The target is the archaeal small ribosomal subunit protein eS17.

Target sequence: MGRIKQASLKRVANDLMENYGGEFTTDFDTDKFKVQEHTDVRSKKIRNRIAGYIVKVTRNKEAEERKEQESLIESSDSKPTDMEQE

Starting binder sequence: GPDYTIEIEEDDDGTLYILLEYDGKDYDIIITPNPNDPNTVLVEINGGEPMIVPKSYVPPLKGDYLVVTKKEASKEINKFVDLLIRLIAQQ

Here is the predicted structure of the unmutated complex.
Amino acid sequence: MGRIKQASLKRVANDLMENYGGEFTTDFDTDKFKVQEHTDVRSKKIRNRIAGYIVKVTRNKEAEERKEQESLIESSDSKPTDMEQE
Amino acid sequence: GPDYTIEIEEDDDGTLYILLEYDGKDYDIIITPNPNDPNTVLVEINGGEPMIVPKSYVPPLKGDYLVVTKKEASKEINKFVDLLIRLIAQQ
């Protein structure tokens, strides 16, 4: 197995997430099987690396969504003046 | 402990791409130099949060590629795999 360019793996992962984004999760084993299901990549090493990248991106996306949700709640809860509480 | 197979590939920028097969499970591990601290590395397991680990824990490779089973592994590689297993348990 020769050297594998990380950019090529990211491209495959991004294509998978574009085409099948709802099927990918933050669970490595789940994403590994979904990569195997939706690609013809035969190398276990390459599939595992693609799955790991997808987990990472999905985790970051979910973290951003939580921050955005929390920001919307804080905007709603942080009406302009604390003087009303006093 | 359980047998393992470890495959390690080092990229030109010092990043290690590791496939560890241990106890019937697969682990995709990426170890990168820490740009903020030259004495540590960042360890990512299966796309998880990076862990900061002392650089001294990572053995020098005799080239940029290695694949060995537990039986074939040097004492240094066995020690490294023991570390990786401990980090996996912390996940």

All structures and effects on binding described here are computed, and none has been measured.

The first variant combines T15N and N78H and is predicted to be helpful. Binder position 15 lies in the second strand and position 78 in the first helix, and neither makes steady contact with the target before or after. The contacts therefore do not explain the gain, and it cannot be assigned to either substitution. This variant becomes the running best.

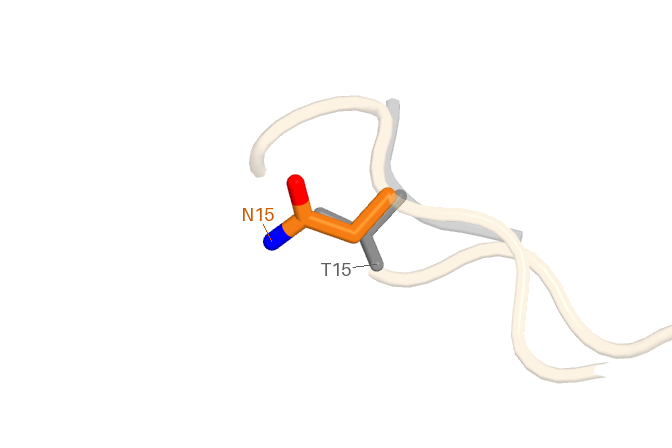
Close-up of T15N, with no target residue near enough to be drawn; in the close-ups the old side chain is gray, the new one orange and target residues blue. Here and below, any dashes link polar atoms that lie close in one sampled model; the discussion ignores those that don't recur across predictions.

With E49Y, predicted binding is essentially unchanged. The binder's Glu49, in a loop, only grazes the target's Arg59, whereas tyrosine packs against it. An aromatic ring can be a good partner for arginine, but here the added contact may only make up for the lost negative charge. The substitution is not kept.

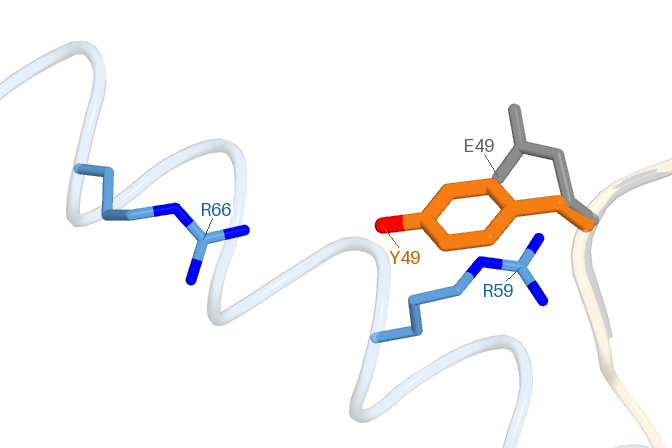
Close-up of E49Y with target residues Arg59 and Arg66.

The pair L19F and N46I is predicted to be severely damaging. In the running best, Leu19 on the second strand lies against the target's Lys45 and Asn48, and Asn46 in a loop rests on the target's Phe28. The variant cannot be placed on the target with confidence, so its new contacts are unknown. One substitution enlarges a nonpolar side chain and the other replaces an amide with a branched hydrocarbon, but this comparison cannot separate their effects. The pair is dropped.

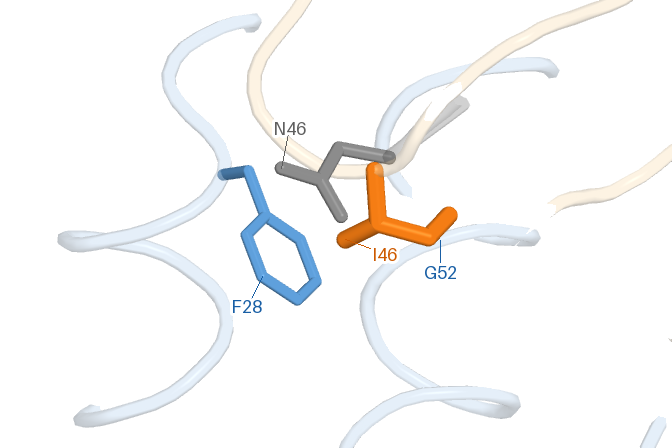
Close-up of N46I with target residues Phe28 and Gly52.

E10K together with N46Q is predicted to destabilize the complex greatly, and the running best stands. Glu10, in the binder's first strand, has no steady target contact at this stage, while Asn46 touches the target's Phe28. No reliable binding geometry emerges for the variant. Glutamine keeps the amide but lengthens the side chain, which may spoil the fit against the ring, and lysine brings positive charge toward a site already rich in it. Either change could contribute.

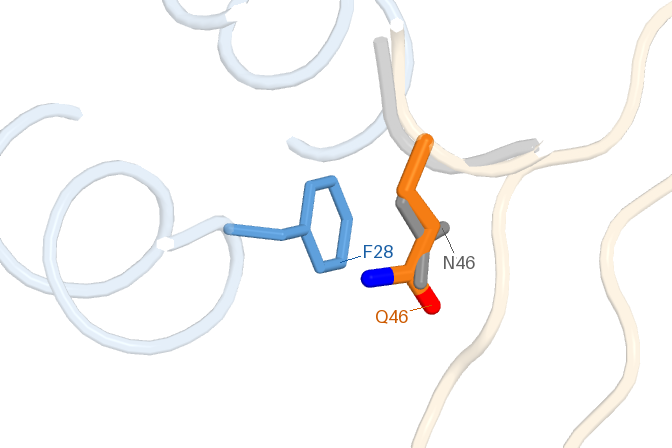
Close-up of N46Q with target residue Phe28.

Predicted binding is reduced by E9D and Y17H in combination. The binder's Glu9, in the first strand, packs against the target's Arg3 and forms a salt bridge with Lys45, and Tyr17 on the second strand leans on the target's Gln6. Aspartate keeps the charge with less reach, and histidine offers a smaller, more polar ring. Either could loosen the fit, although the variant's placement is too uncertain to show this. Neither is retained.

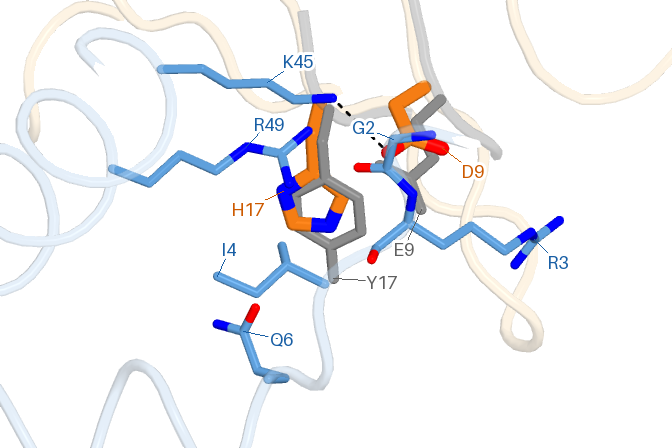
Close-up of E9D and Y17H with target residues Gly2, Arg3, Ile4, Gln6, Lys45 and Arg49.

E9H on its own is predicted to be very harmful and is rejected. Histidine is mostly uncharged at neutral pH, so it is a poor replacement for the carboxylate that pairs with the target's Lys45 and lies beside Arg3. The model no longer settles on a clear complex. Because this is a single substitution, the loss can be traced to binder position 9, with the missing charge as a likely cause.

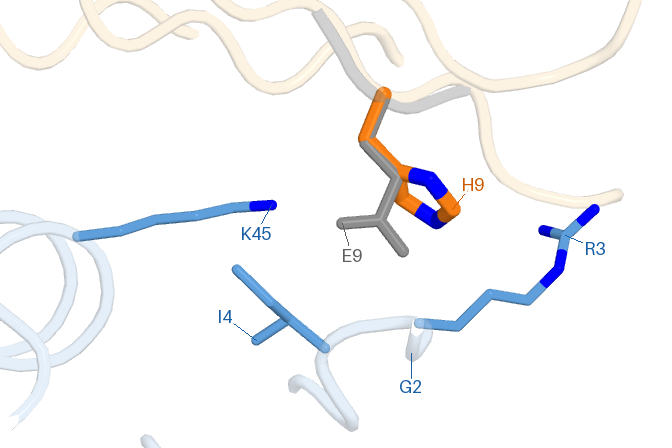
Close-up of E9H, with the variant laid onto the earlier design's pose, showing target residues Gly2, Arg3, Ile4 and Lys45.

The variant carrying E7Y and Y17D is predicted to be damaging, so it is set aside. The binder's Glu7, also in the first strand, both packs against the target's Lys45 and forms a salt bridge with it. Tyrosine there cannot supply the charge, and aspartate at position 17 gives up the ring that rests on the target's Gln6. The binder's net charge stays the same, which suggests that the placement of acids and rings matters. With no dependable model of the complex, the share of each substitution is unknown.

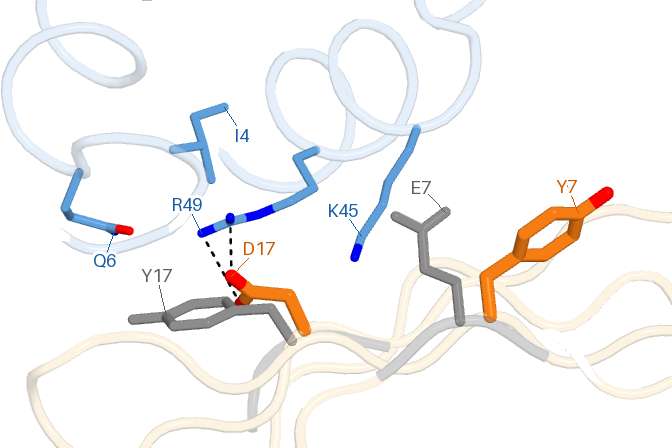
Close-up of Y17D and E7Y with target residues Ile4, Gln6, Lys45 and Arg49.

L19I with E21Q is predicted to destabilize the complex and is not carried forward. Both positions are on the binder's second strand, where Leu19 contacts the target's Lys45 and Asn48 and Glu21 forms a salt bridge with the neighbouring Lys44. The variant changes the shape of the first side chain and neutralizes the second, and its position on the target becomes uncertain. Lost packing and lost charge are both plausible causes.

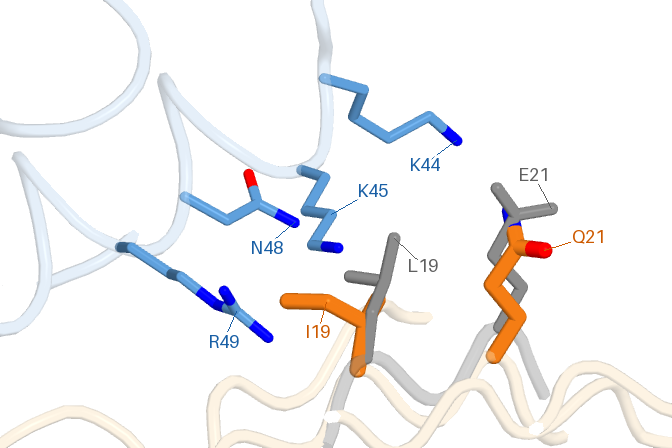
Close-up of L19I and E21Q with target residues Lys44, Lys45, Asn48 and Arg49.

Taken alone, L19I is also predicted to be harmful, and leucine stays. Isoleucine has the same atoms but branches next to the backbone, so it may not reach the target's Lys45 and Asn48 as well. This remains an inference, since the variant has no trustworthy bound structure. L19I is enough to lower predicted binding, which leaves the cost of E21Q in the previous variant unresolved.

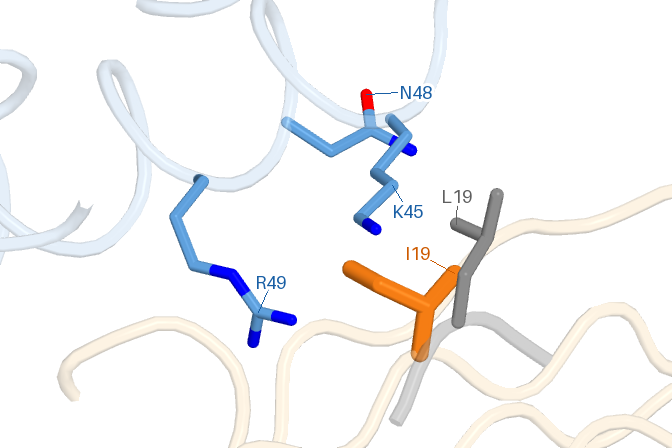
Close-up of L19I with target residues Lys45, Asn48 and Arg49.

E10Q is predicted to be harmless, though it brings no gain and is not adopted. Neither glutamate nor glutamine at binder position 10 holds a steady contact with the target, so this charge appears dispensable. That casts some suspicion on N46Q in the earlier pairing with E10K, but reversing a charge is a larger change than removing it.

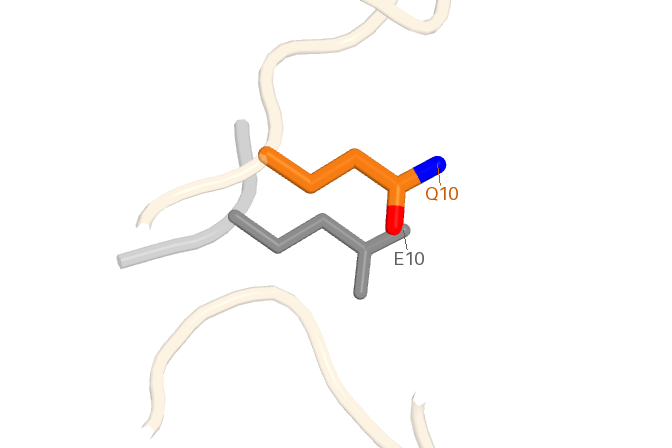
Close-up of E10Q, with no target residue near enough to be drawn.

With E9A, predicted binding is sharply reduced. Alanine removes both the carboxylate that meets the target's Lys45 and most of the side chain that lies along Arg3, and no convincing complex is found. A ring and a small side chain now fare similarly poorly at binder position 9, which points to a need for glutamate's charge and probably its length. Glu9 is retained.

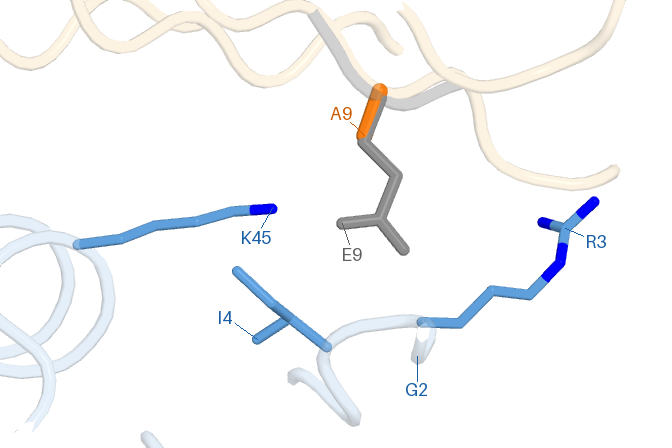
Close-up of E9A, with the variant laid onto the earlier design's pose, showing target residues Gly2, Arg3, Ile4 and Lys45.

Combining D26I and E44Q is predicted to be highly damaging. The binder's Asp26, in the third strand, forms salt bridges with the target's Lys32 and Lys44 and also packs against the latter. Glu44, in the binder's fourth strand, packs against and pairs with the target's Lys56. The variant neutralizes both acids and has no well-defined bound position. Weaker charge attraction is a reasonable explanation, but it cannot be divided between the two sites. The running best is unaffected.

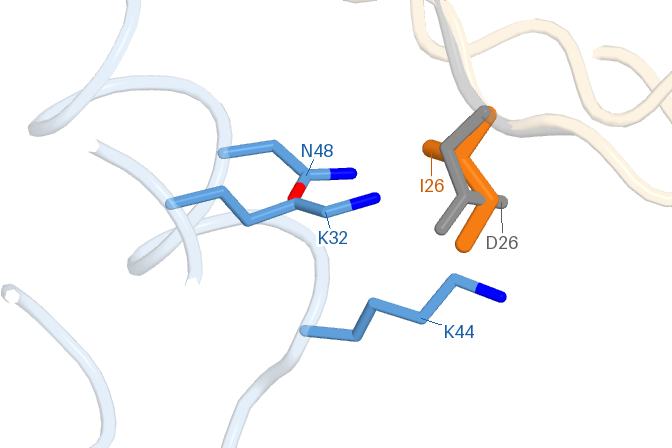
Close-up of D26I, with the variant laid onto the earlier design's pose, showing target residues Lys32, Lys44 and Asn48.

D26L alone is predicted to destabilize the complex strongly and is discarded. Leucine resembles aspartate in its branching, but it puts a nonpolar group where the target's Lys32 and Lys44 previously find a negative charge. The modelled placement is again unreliable. Binder position 26 appears to need its carboxylate, and losing it could account for the previous variant's result even without E44Q.

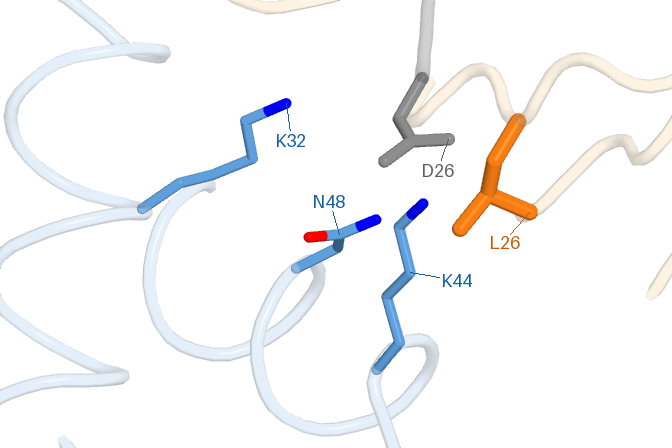
Close-up of D26L with target residues Lys32, Lys44 and Asn48.

E49Q is predicted to be tolerated, with no clear advantage over the running best, which keeps Glu49. Glutamine forms a hydrogen bond with the target's Arg59, which the glutamate only brushes. As with tyrosine, a more definite contact does not raise predicted binding, suggesting that this loop position is permissive.

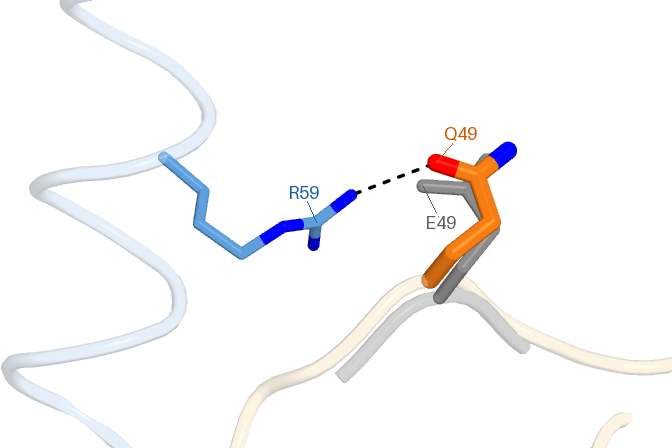
Close-up of E49Q with target residue Arg59.

I30T is predicted to be advantageous. Binder position 30, in the third strand, packs against the target's Arg49 as either isoleucine or threonine. Threonine keeps the branching that suits a strand while being smaller and more polar, which may fit better beside a charged arginine. Other contacts shift as well: the binder's Glu9 gains a hydrogen bond to the backbone of target Arg3 and packs against Ile4, and the binder's Leu19 now touches target Lys44, while the binder's Asp26 stops packing against that lysine. The benefit may come partly from this resettling. Thr30 joins Asn15 and His78 in the running best.

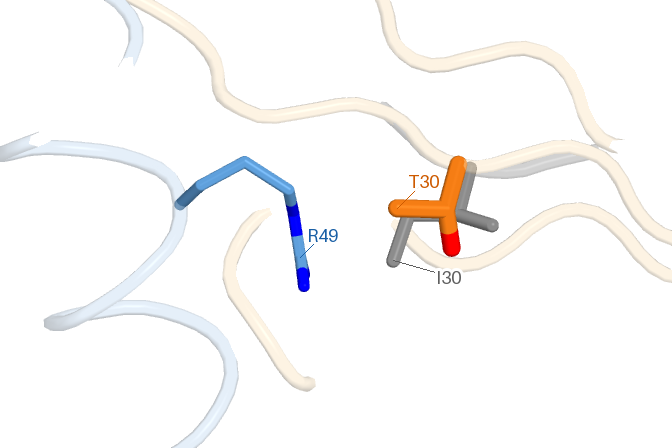
Close-up of I30T with target residue Arg49.

With L19F alone, predicted binding is greatly improved, and the substitution is kept. The binder's Leu19 at this point contacts the target's Lys44 and Lys45, and phenylalanine covers both and reaches Asn48 too. A broad ring is well suited to lying across the hydrocarbon portions of lysine side chains. Elsewhere, the binder's Asp26 gains a hydrogen bond to target Asn48 and its Glu49 packs against target Arg59, while its Glu9 loses the hydrogen bond to the Arg3 backbone. The earlier loss with L19F and N46I now looks more likely to stem from N46I, although that variant also lacks Thr30, so the comparison is imperfect.

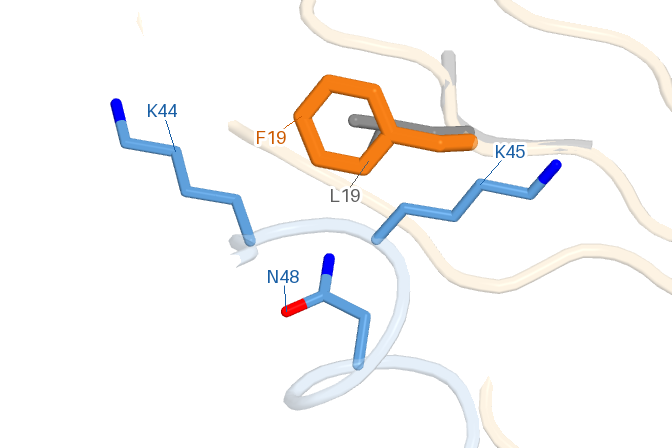
Close-up of L19F with target residues Lys44, Lys45 and Asn48.

The best design overall carries T15N, L19F, I30T and N78H. Its predicted binding is greatly improved over the start, and its interface is modelled with confidence.

Final binder sequence: GPDYTIEIEEDDDGNLYIFLEYDGKDYDITITPNPNDPNTVLVEINGGEPMIVPKSYVPPLKGDYLVVTKKEASKEIHKFVDLLIRLIAQQ

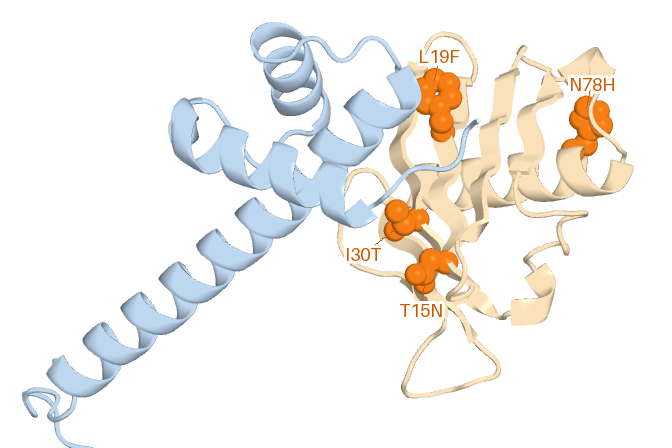
The final complex, with the target pale blue, the binder pale orange and the side chains that differ from the start as orange spheres.

The predictions favor a binder whose strands present well-placed acids to this positively charged surface. The clearest cases are Glu9, which pairs with target Lys45 and lies against Arg3 and Ile4, and Asp26, which in the final model pairs with target Lys32 and Arg47 and hydrogen-bonds to Asn48. Further salt bridges join binder Glu7 to target Lys45, Glu21 to Lys44, Glu44 to Lys56, Asp28 to Arg49, and Asp12 and Asp64 to Arg3, though none of these acids is tested alone.

Among the acids, the predictions favor phenylalanine at binder position 19, across target Lys44, Lys45 and Asn48, and threonine over isoleucine at position 30. Binder Tyr17, against target Gln6 and Arg49, and Asn46, against target Phe28, are worth keeping, since every variant that changes them loses predicted binding, albeit always alongside a second substitution. Binder position 10 accepts glutamine, and position 49 accepts glutamine or tyrosine. The changes to avoid, by these predictions, are removing the acid at position 9 or 26 and placing isoleucine at position 19.